User: The target is small ribosomal subunit protein bS6 from Chloroflexota.

Target sequence: MKRSYEITYIVTPNLGEEDQKAVEDRVVGWIDSAGGEIKNSSHWGRRRLAYPIAQNREGYYIFLEADLEPDQVGEFERRMAIDVNIIRHLLVRAEE

Starting binder sequence: DEKEEEEEELEELKEEFEELEEIVKAIKKERSHRKVYLYIIDYYTVMHVIFDMLKDGEDLSEEERKQIVRVFRRIFRSAKKMFEKAEAED

The predicted pose of the binder on its target:
């Protein structure tokens, strides 16, 4: 029933360490709330964006591999989309 | 041998990246499939970062490189499928 997803999200570059950690903790919490399991986490770091997003020319990139129930993905993405400190996210199913 | 394989791989990824760039340009110029454009631009953004990580020769472990190449190709395939589906509906 769970499927593997590859999730990339971009955090606004202007946060201090504590506030960035809080964003990361919220994302982990949302995955937990969806009954998901994080299998891997990578910090790709501060990267230049291909185009400005909300006046940012850089963003902090975080990559996750997580197992989620497909019917919970919509709510997870909604929470990602409304967070003011997450300027973009992309979720792709790892297997077909 | 390993360097040659990595250079060939990077060239393959470059071709995929350029193909997606042409799709993005076409959608933007003709203003067709506007909804699909908004989704594809996010795919392009992540692919751009991965390509830069590979091109700049960052200190990536072999496992890290495999991860980001796998992610890059998966994103590309998803974006192409999305675009092809949108074109078929026209």
């Amino acid at each position: 029933m769970k499927r593997s997803y590859e999730i990339t999200y971009i955090v606004t570059p202007n946060l201090g360490e504590e506030d960035q950690k809080a964003v990361e903790d919220r994302v982990v919490g949302w995955i937990d709330s969806a009954g998901g399991e994080i299998k891997n986490s990578s910090h790709w770091g501060r990267r230049r964006l291909a185009y400005p997003i909300a006046q940012n020319r850089e963003g902090y990139y975080i990559f996750l591999e997580a197992d989620l129930e497909p019917d919970q993905v919509g709510e997870f993405e909604r929470r990602m989309a409304i967070d003011v400190n997450i300027i973009r996210h992309l979720l792709v199913r790892a297997e077909e | 041998d390993e360097k040659e394989e990595e250079e060939e791989e990077l060239e393959e990824l470059k071709e995929e990246f350029e193909e997606l760039e042409e799709i993005v340009k076409a959608i933007k110029k003709e203003r067709s499939h506007r909804k699909v454009y908004l989704y594809i631009i996010d795919y392009y953004t992540v692919m751009h970062v991965i390509f830069d990580m590979l091109k700049d020769g960052e200190d990536l472990s072999e496992e890290e490189r495999k991860q980001i190449v796998r992610v890059f190709r998966r994103i590309f395939r998803s974006a192409k499928k999305m675009f092809e589906k949108a074109e078929a509906e026209d």

All structures and outcomes here come from computation, not measurement. Evaluate I41L+V46R+R74L+I75L: better binder, worse binder, or equivalent?

Advisor: A far worse binder, by prediction. In the starting design, binder Ile41 touches target Tyr51, Val46 and Ile75 meet target Leu90, and Arg74 forms a salt bridge with target Glu6. The variant cannot be placed reliably. Burying a charge at 46 or losing that bridge could be responsible. The starting design remains the template.

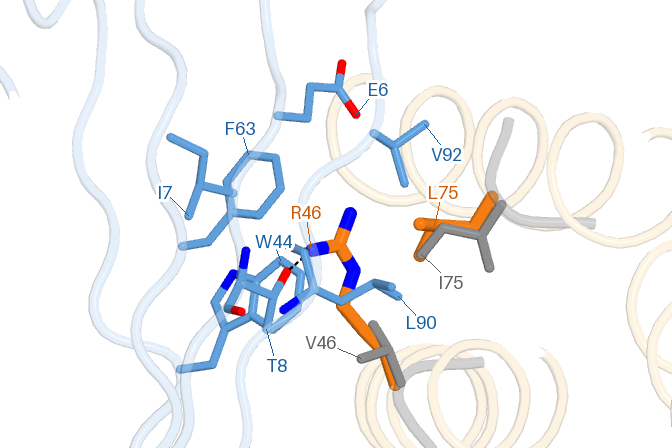
V46R and I75L near target Thr8, Leu90 and Val92, with old side chains gray, new ones orange and target residues blue. Dashes in these pictures mark polar contacts in a single prediction; a bond that most other predictions lack is treated as absent in the text.

User: Would D42E+Y43K+Q67H+S78L disrupt binding?

Advisor: Yes, severe disruption is predicted. Binder Asp42 pairs with target Arg88, Tyr43 rests on target Leu90, Gln67 hydrogen-bonds to target Ser42, and Ser78 grazes target Val92. No dependable complex emerges afterward, and no single mutation can be blamed.

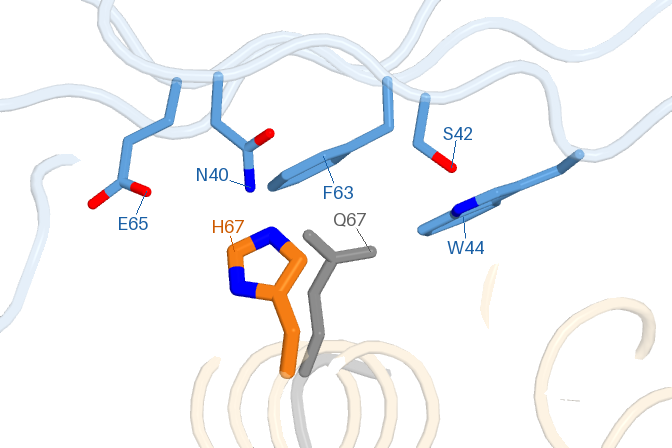
Q67H near target Ser42, Phe63 and Glu65.

User: Consider Y43H. Does it raise, lower, or preserve binding?

Advisor: It raises predicted binding. Binder His43 keeps tyrosine's contact with target Leu90, while binder Tyr39 now touches Leu90 and hydrogen-bonds to the backbone of target Leu91. The smaller ring may let the helix settle more favorably. This becomes the template.

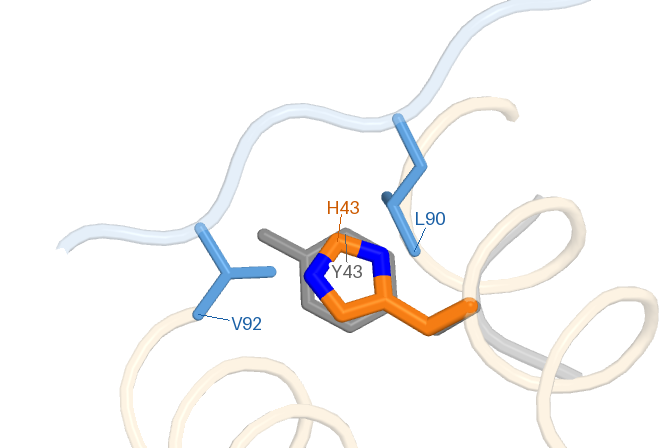
Y43H beside target Leu90 and Val92.

User: Is D42E+Y44R expected to keep, gain or lose binding?

Advisor: It is likely to lose a great deal. The mutations lengthen the binder's acidic partner for target Arg88 and remove its ring from target Ala50. Either might matter, but the new arrangement is too uncertain to interpret.

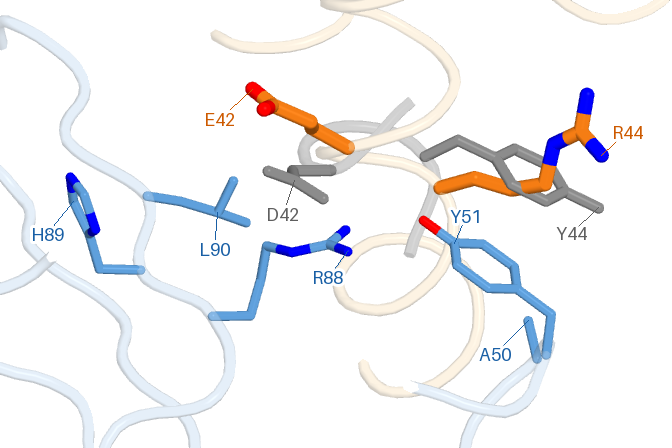
D42E and Y44R near target Arg88, Ala50 and Tyr51.

User: Summarise the binding consequence of K28H+R74S.

Advisor: Greatly reduced binding is predicted, with no credible docking. Binder Lys28 only brushes target Tyr51, whereas Arg74 contacts target Ala94 and pairs with Glu6. Short, neutral serine cannot form that salt bridge, making it the likelier cause.

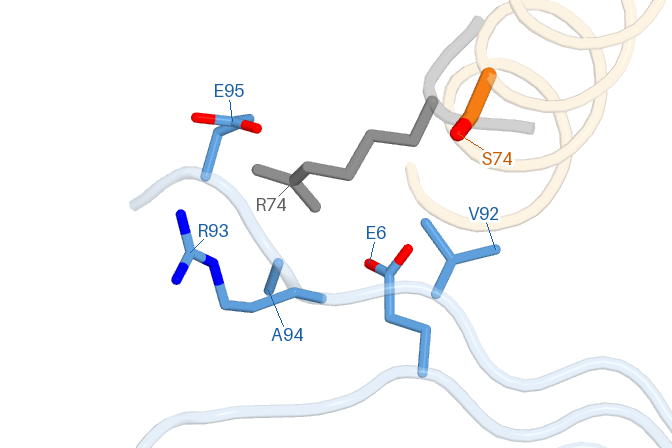
R74S near target Glu6 and Ala94.

User: Evaluate D59K+E63A+I75L+S78N: better, worse, or equivalent?

Advisor: Better, in the model. Binder position 75 trades target Leu90 for Val92, position 78 stays against Val92, and 59 and 63 have no lasting target contact before or after. Binder Val46 gains target Trp44, although the hydrogen bonds from binder Tyr39 and Thr45 disappear. Improved nonpolar fit may outweigh those losses. All four mutations enter the template.

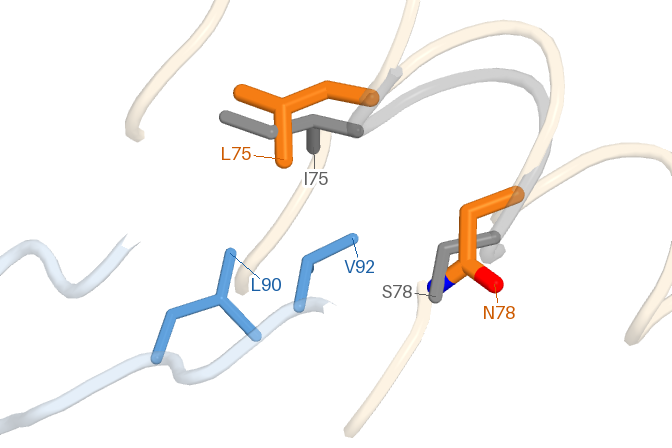
I75L and S78N beside target Leu90 and Val92.

User: Would H43Y+M53I disrupt binding?

Advisor: Yes, predicted binding weakens. Binder Ile53 keeps methionine's contacts with target Trp44 and Arg47. The restored Tyr43 covers target Leu90 and Val92, but binder Tyr39 and Asn78 lose their respective contacts there. The larger ring may crowd its neighbors, consistent with the earlier advantage of histidine.

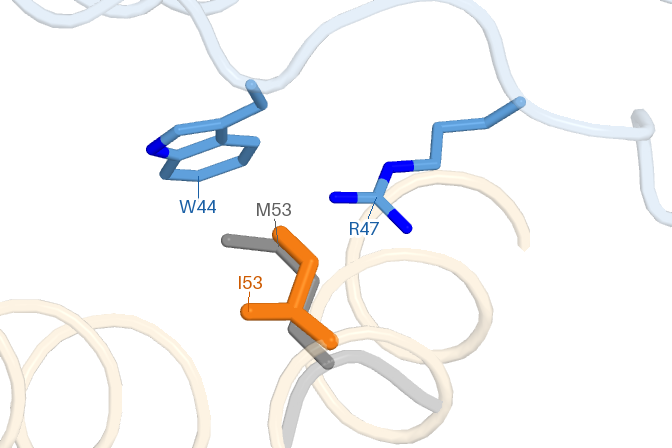
M53I beside target Trp44 and Arg47.

User: Does Y39F+I50H raise, lower, or preserve binding?

Advisor: It lowers predicted binding sharply. Binder position 39 leaves target Leu90. His50 still touches target Trp44, as isoleucine does, but binder Val46 loses that ring. Polar histidine may suit this hydrophobic surface poorly, though the two mutations cannot be separated.

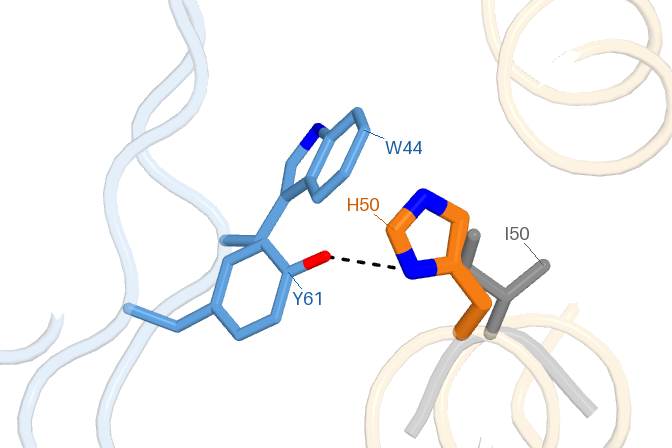
I50H near target Trp44 and Tyr61.

User: Should M53L+F83Y keep, gain or lose binding?

Advisor: It is likely to lose binding. Binder Leu53 retains target Trp44 and Arg47, and position 83 stays off the interface. Elsewhere, binder Tyr39 loses target Leu90, Leu75 loses target Val92, and Gln67 switches hydrogen-bond partners. The mutated residues' own contacts do not explain the decline.

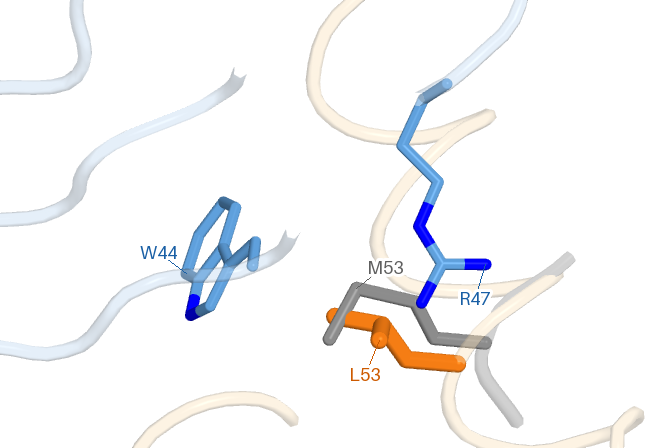
M53L beside target Trp44 and Arg47.

User: Summarise the effect of I41L+H43K+V49L+M53E.

Advisor: Predicted binding is greatly reduced, and the binder finds no convincing position. The original residues touch target Tyr51, Leu90, Tyr61, Arg47 and Trp44. Extra bulk at binder position 49 or a negative charge beside target Trp44 could be costly, but neither is tested alone.

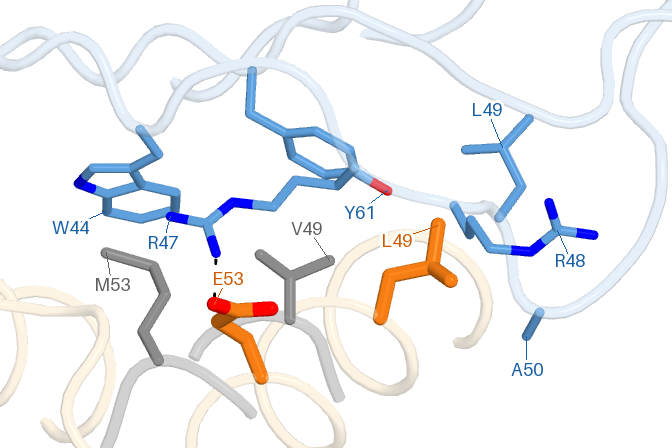
V49L and M53E near target Trp44, Arg47 and Tyr61.

User: Evaluate I41R+V49A: better, worse, or equivalent?

Advisor: A better binder is predicted. Binder Arg41 keeps isoleucine's contact with target Tyr51 and adds a hydrogen bond, despite lying near the like charge of target Arg88. Binder Ala49 gives up target Arg47 but keeps Tyr61. Binder Thr45 now hydrogen-bonds to target Tyr51 and, through its backbone, to Tyr61. The small alanine may allow a closer approach, but the credit belongs to the pair, and both join the template.

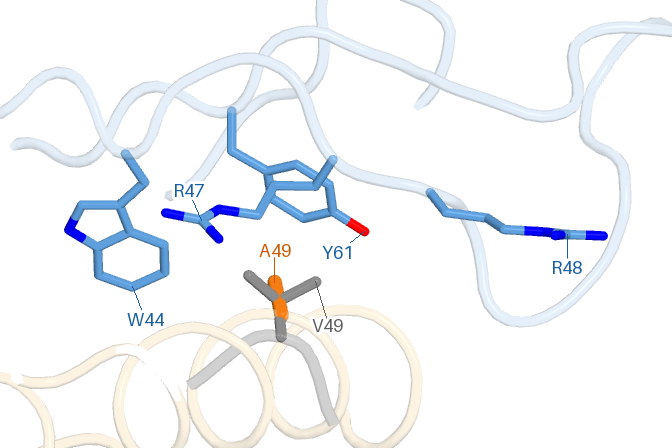
V49A near target Arg47 and Tyr61.

User: Would H43Q+T45H disrupt binding?

Advisor: Yes, heavily, according to the prediction. Binder Gln43 still meets target Leu90. His45 spreads across target Leu49, Ala50, Tyr51 and Ile53 and bonds to the Ala50 backbone, but loses threonine's hydrogen bond to Tyr51. Broader contact need not mean better fit, and this site may prefer a compact side chain.

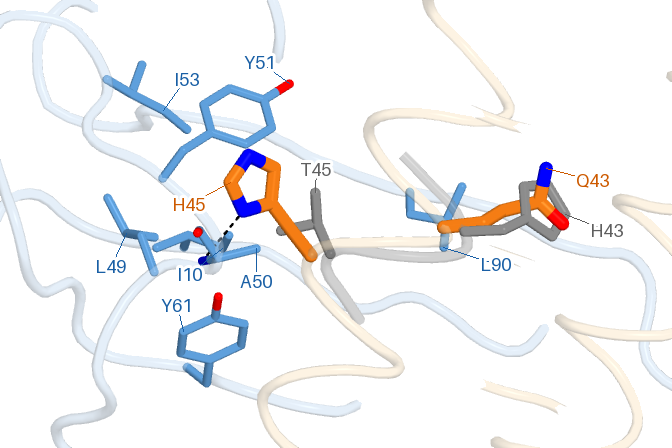
T45H and H43Q near target Ala50, Tyr51 and Leu90.

User: Consider R77Y. Does it raise, lower, or preserve binding?

Advisor: It roughly preserves predicted binding. Binder Arg77 forms a salt bridge with target Glu96, while tyrosine makes no persistent contact. That bridge to the target's last residue seems dispensable. The template keeps arginine.

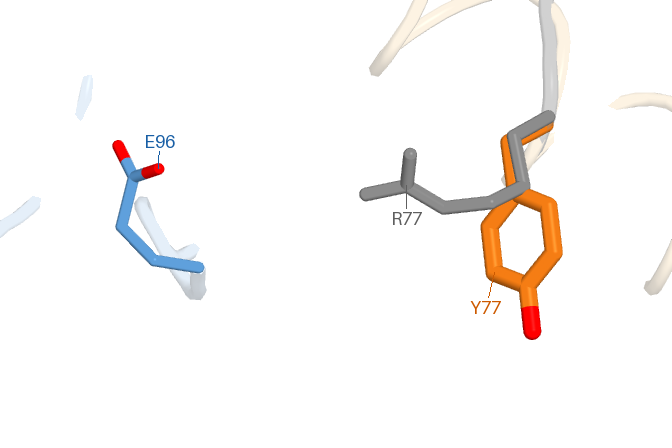
R77Y near target Glu96.

User: Is M53H+R74K expected to keep, gain or lose binding?

Advisor: A large loss is expected, with no trustworthy bound structure. Binder Met53 lies against target Trp44 and Arg47, while Arg74 links target Glu6 and the Ala94 backbone. Lysine keeps the charge but may not manage both interactions, and polar His53 could also contribute.

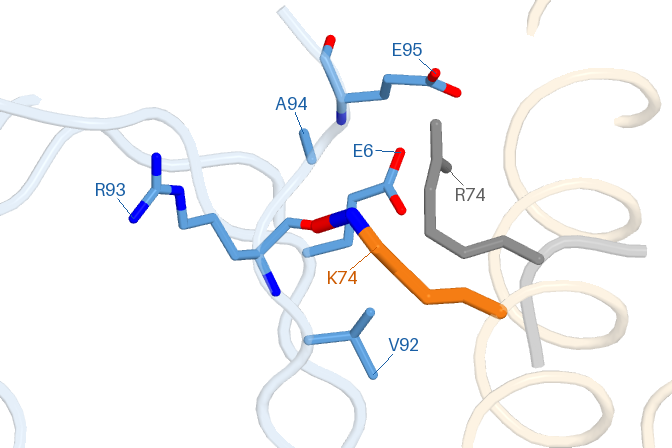
R74K near target Glu6 and Ala94.

User: Summarise the binding consequence of H43R+M53L.

Advisor: Predicted binding is essentially unaltered. Binder Arg43 keeps target Leu90, perhaps through its long hydrocarbon stem, and Leu53 keeps target Trp44 and Arg47. Binder Asp56 gains a salt bridge to Arg47 as Leu75 loses target Val92. The template stays.

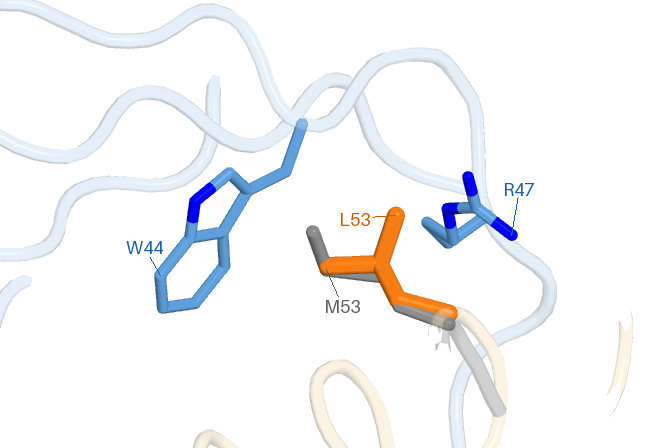
M53L beside target Trp44 and Arg47.

User: Evaluate V46L+H48R: better, worse, or equivalent?

Advisor: Far worse, in the model. Binder Leu46 keeps target Thr8 and Leu90 but exchanges Trp44 for Tyr61, while Arg48 touches target Ala50 as histidine does. The backbone hydrogen bond from binder Thr45 to target Tyr61 vanishes. The longer leucine may wedge the helix away, though arginine could share the blame.

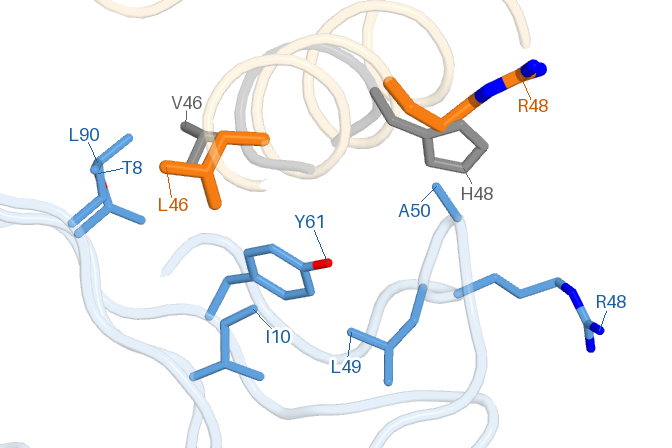
V46L and H48R near target Thr8, Ala50, Tyr61 and Leu90.

User: Would T45M+I50F+M53E+R74D disrupt binding?

Advisor: Yes, the predicted loss is severe, and the geometry is unresolved. The binder gives up the Thr45 hydroxyl, puts extra bulk and a charge beside target Trp44, and faces target Glu6 with another acid. Any of these could hurt.

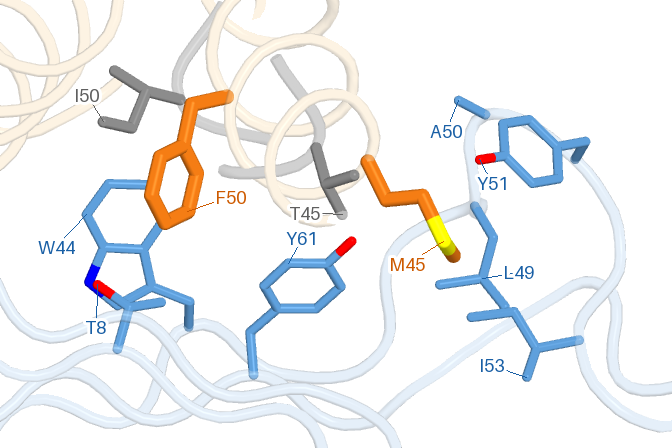
T45M and I50F near target Tyr51, Tyr61 and Trp44.

User: Does D52S+M53I raise, lower, or preserve binding?

Advisor: It is predicted to preserve it, approximately. Binder position 52 has no stable target contact either way, and Ile53 retains target Trp44 and Arg47. This tolerance points toward tyrosine as the problem in H43Y+M53I. The template is unchanged.

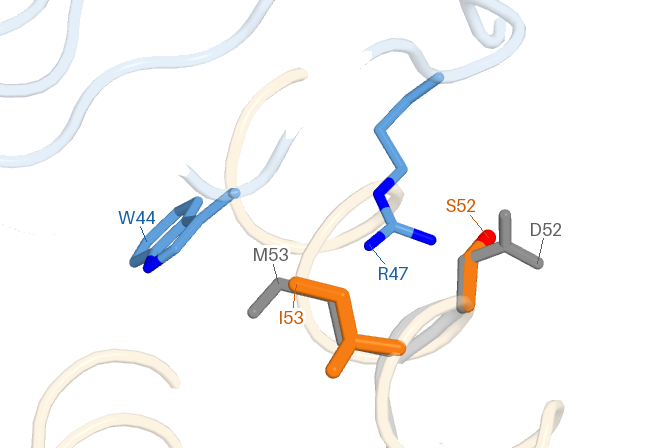
M53I and D52S near target Trp44 and Arg47.

User: Should V36A+I68R keep, gain or lose binding?

Advisor: It is likely to gain binding. Binder position 36 remains off the interface, Arg68 takes over isoleucine's contact with target Trp44, and binder Tyr44 gains target Tyr51. Arginine can lay its positive charge against an aromatic ring, which may help, but its effect is not isolated. Both mutations are kept.

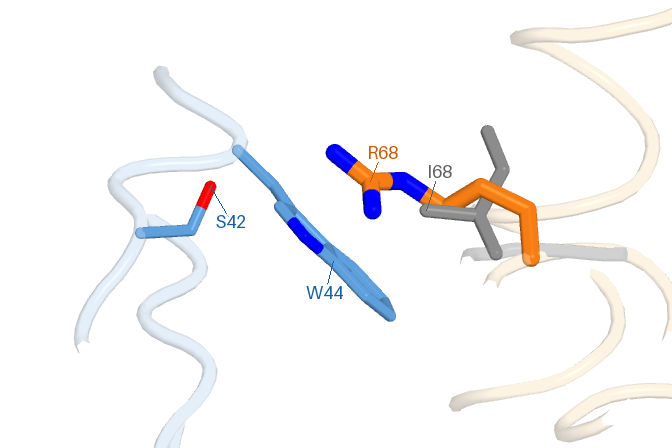
I68R near target Ser42 and Trp44.

User: Which design is best overall, and what does this target want?

Advisor: The best carries V36A+I41R+Y43H+V49A+D59K+E63A+I68R+I75L+S78N. Its modelled interface is confident, and its predicted binding is far better than the start's.

Final binder sequence: DEKEEEEEELEELKEEFEELEEIVKAIKKERSHRKAYLYIRDHYTVMHAIFDMLKDGEKLSEAERKQRVRVFRRLFRNAKKMFEKAEAED

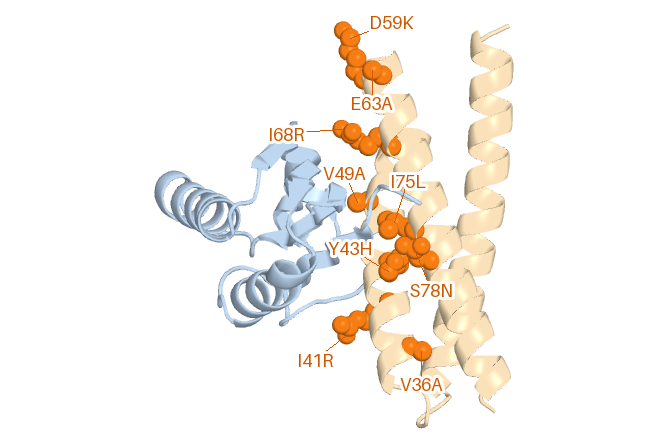
The final complex, with the target pale blue, the binder pale orange and the side chains changed from the start as orange spheres.

The predictions favor compact side chains where the binder's second helix meets the target: Thr45 bonding to target Tyr51 and Tyr61, Val46 against target Thr8, Trp44 and Leu90, and Ala49 against Tyr61. Target Trp44 is also covered by binder Ile50, Arg68 and an aliphatic residue at 53, where leucine or isoleucine can stand in for methionine. Beside target Leu90, histidine is favored over tyrosine at binder position 43, with arginine apparently tolerated and Leu75 nearby.

Around this core, the favored design has binder Arg41 and Tyr44 on target Tyr51, Asp42 paired with target Arg88, and Arg74 joining target Glu6 and Ala94. The predictions argue against enlarging binder positions 45, 46 or 49, making 50 or 53 polar, or replacing Asp42 or Arg74, although these warnings all come from combined mutations.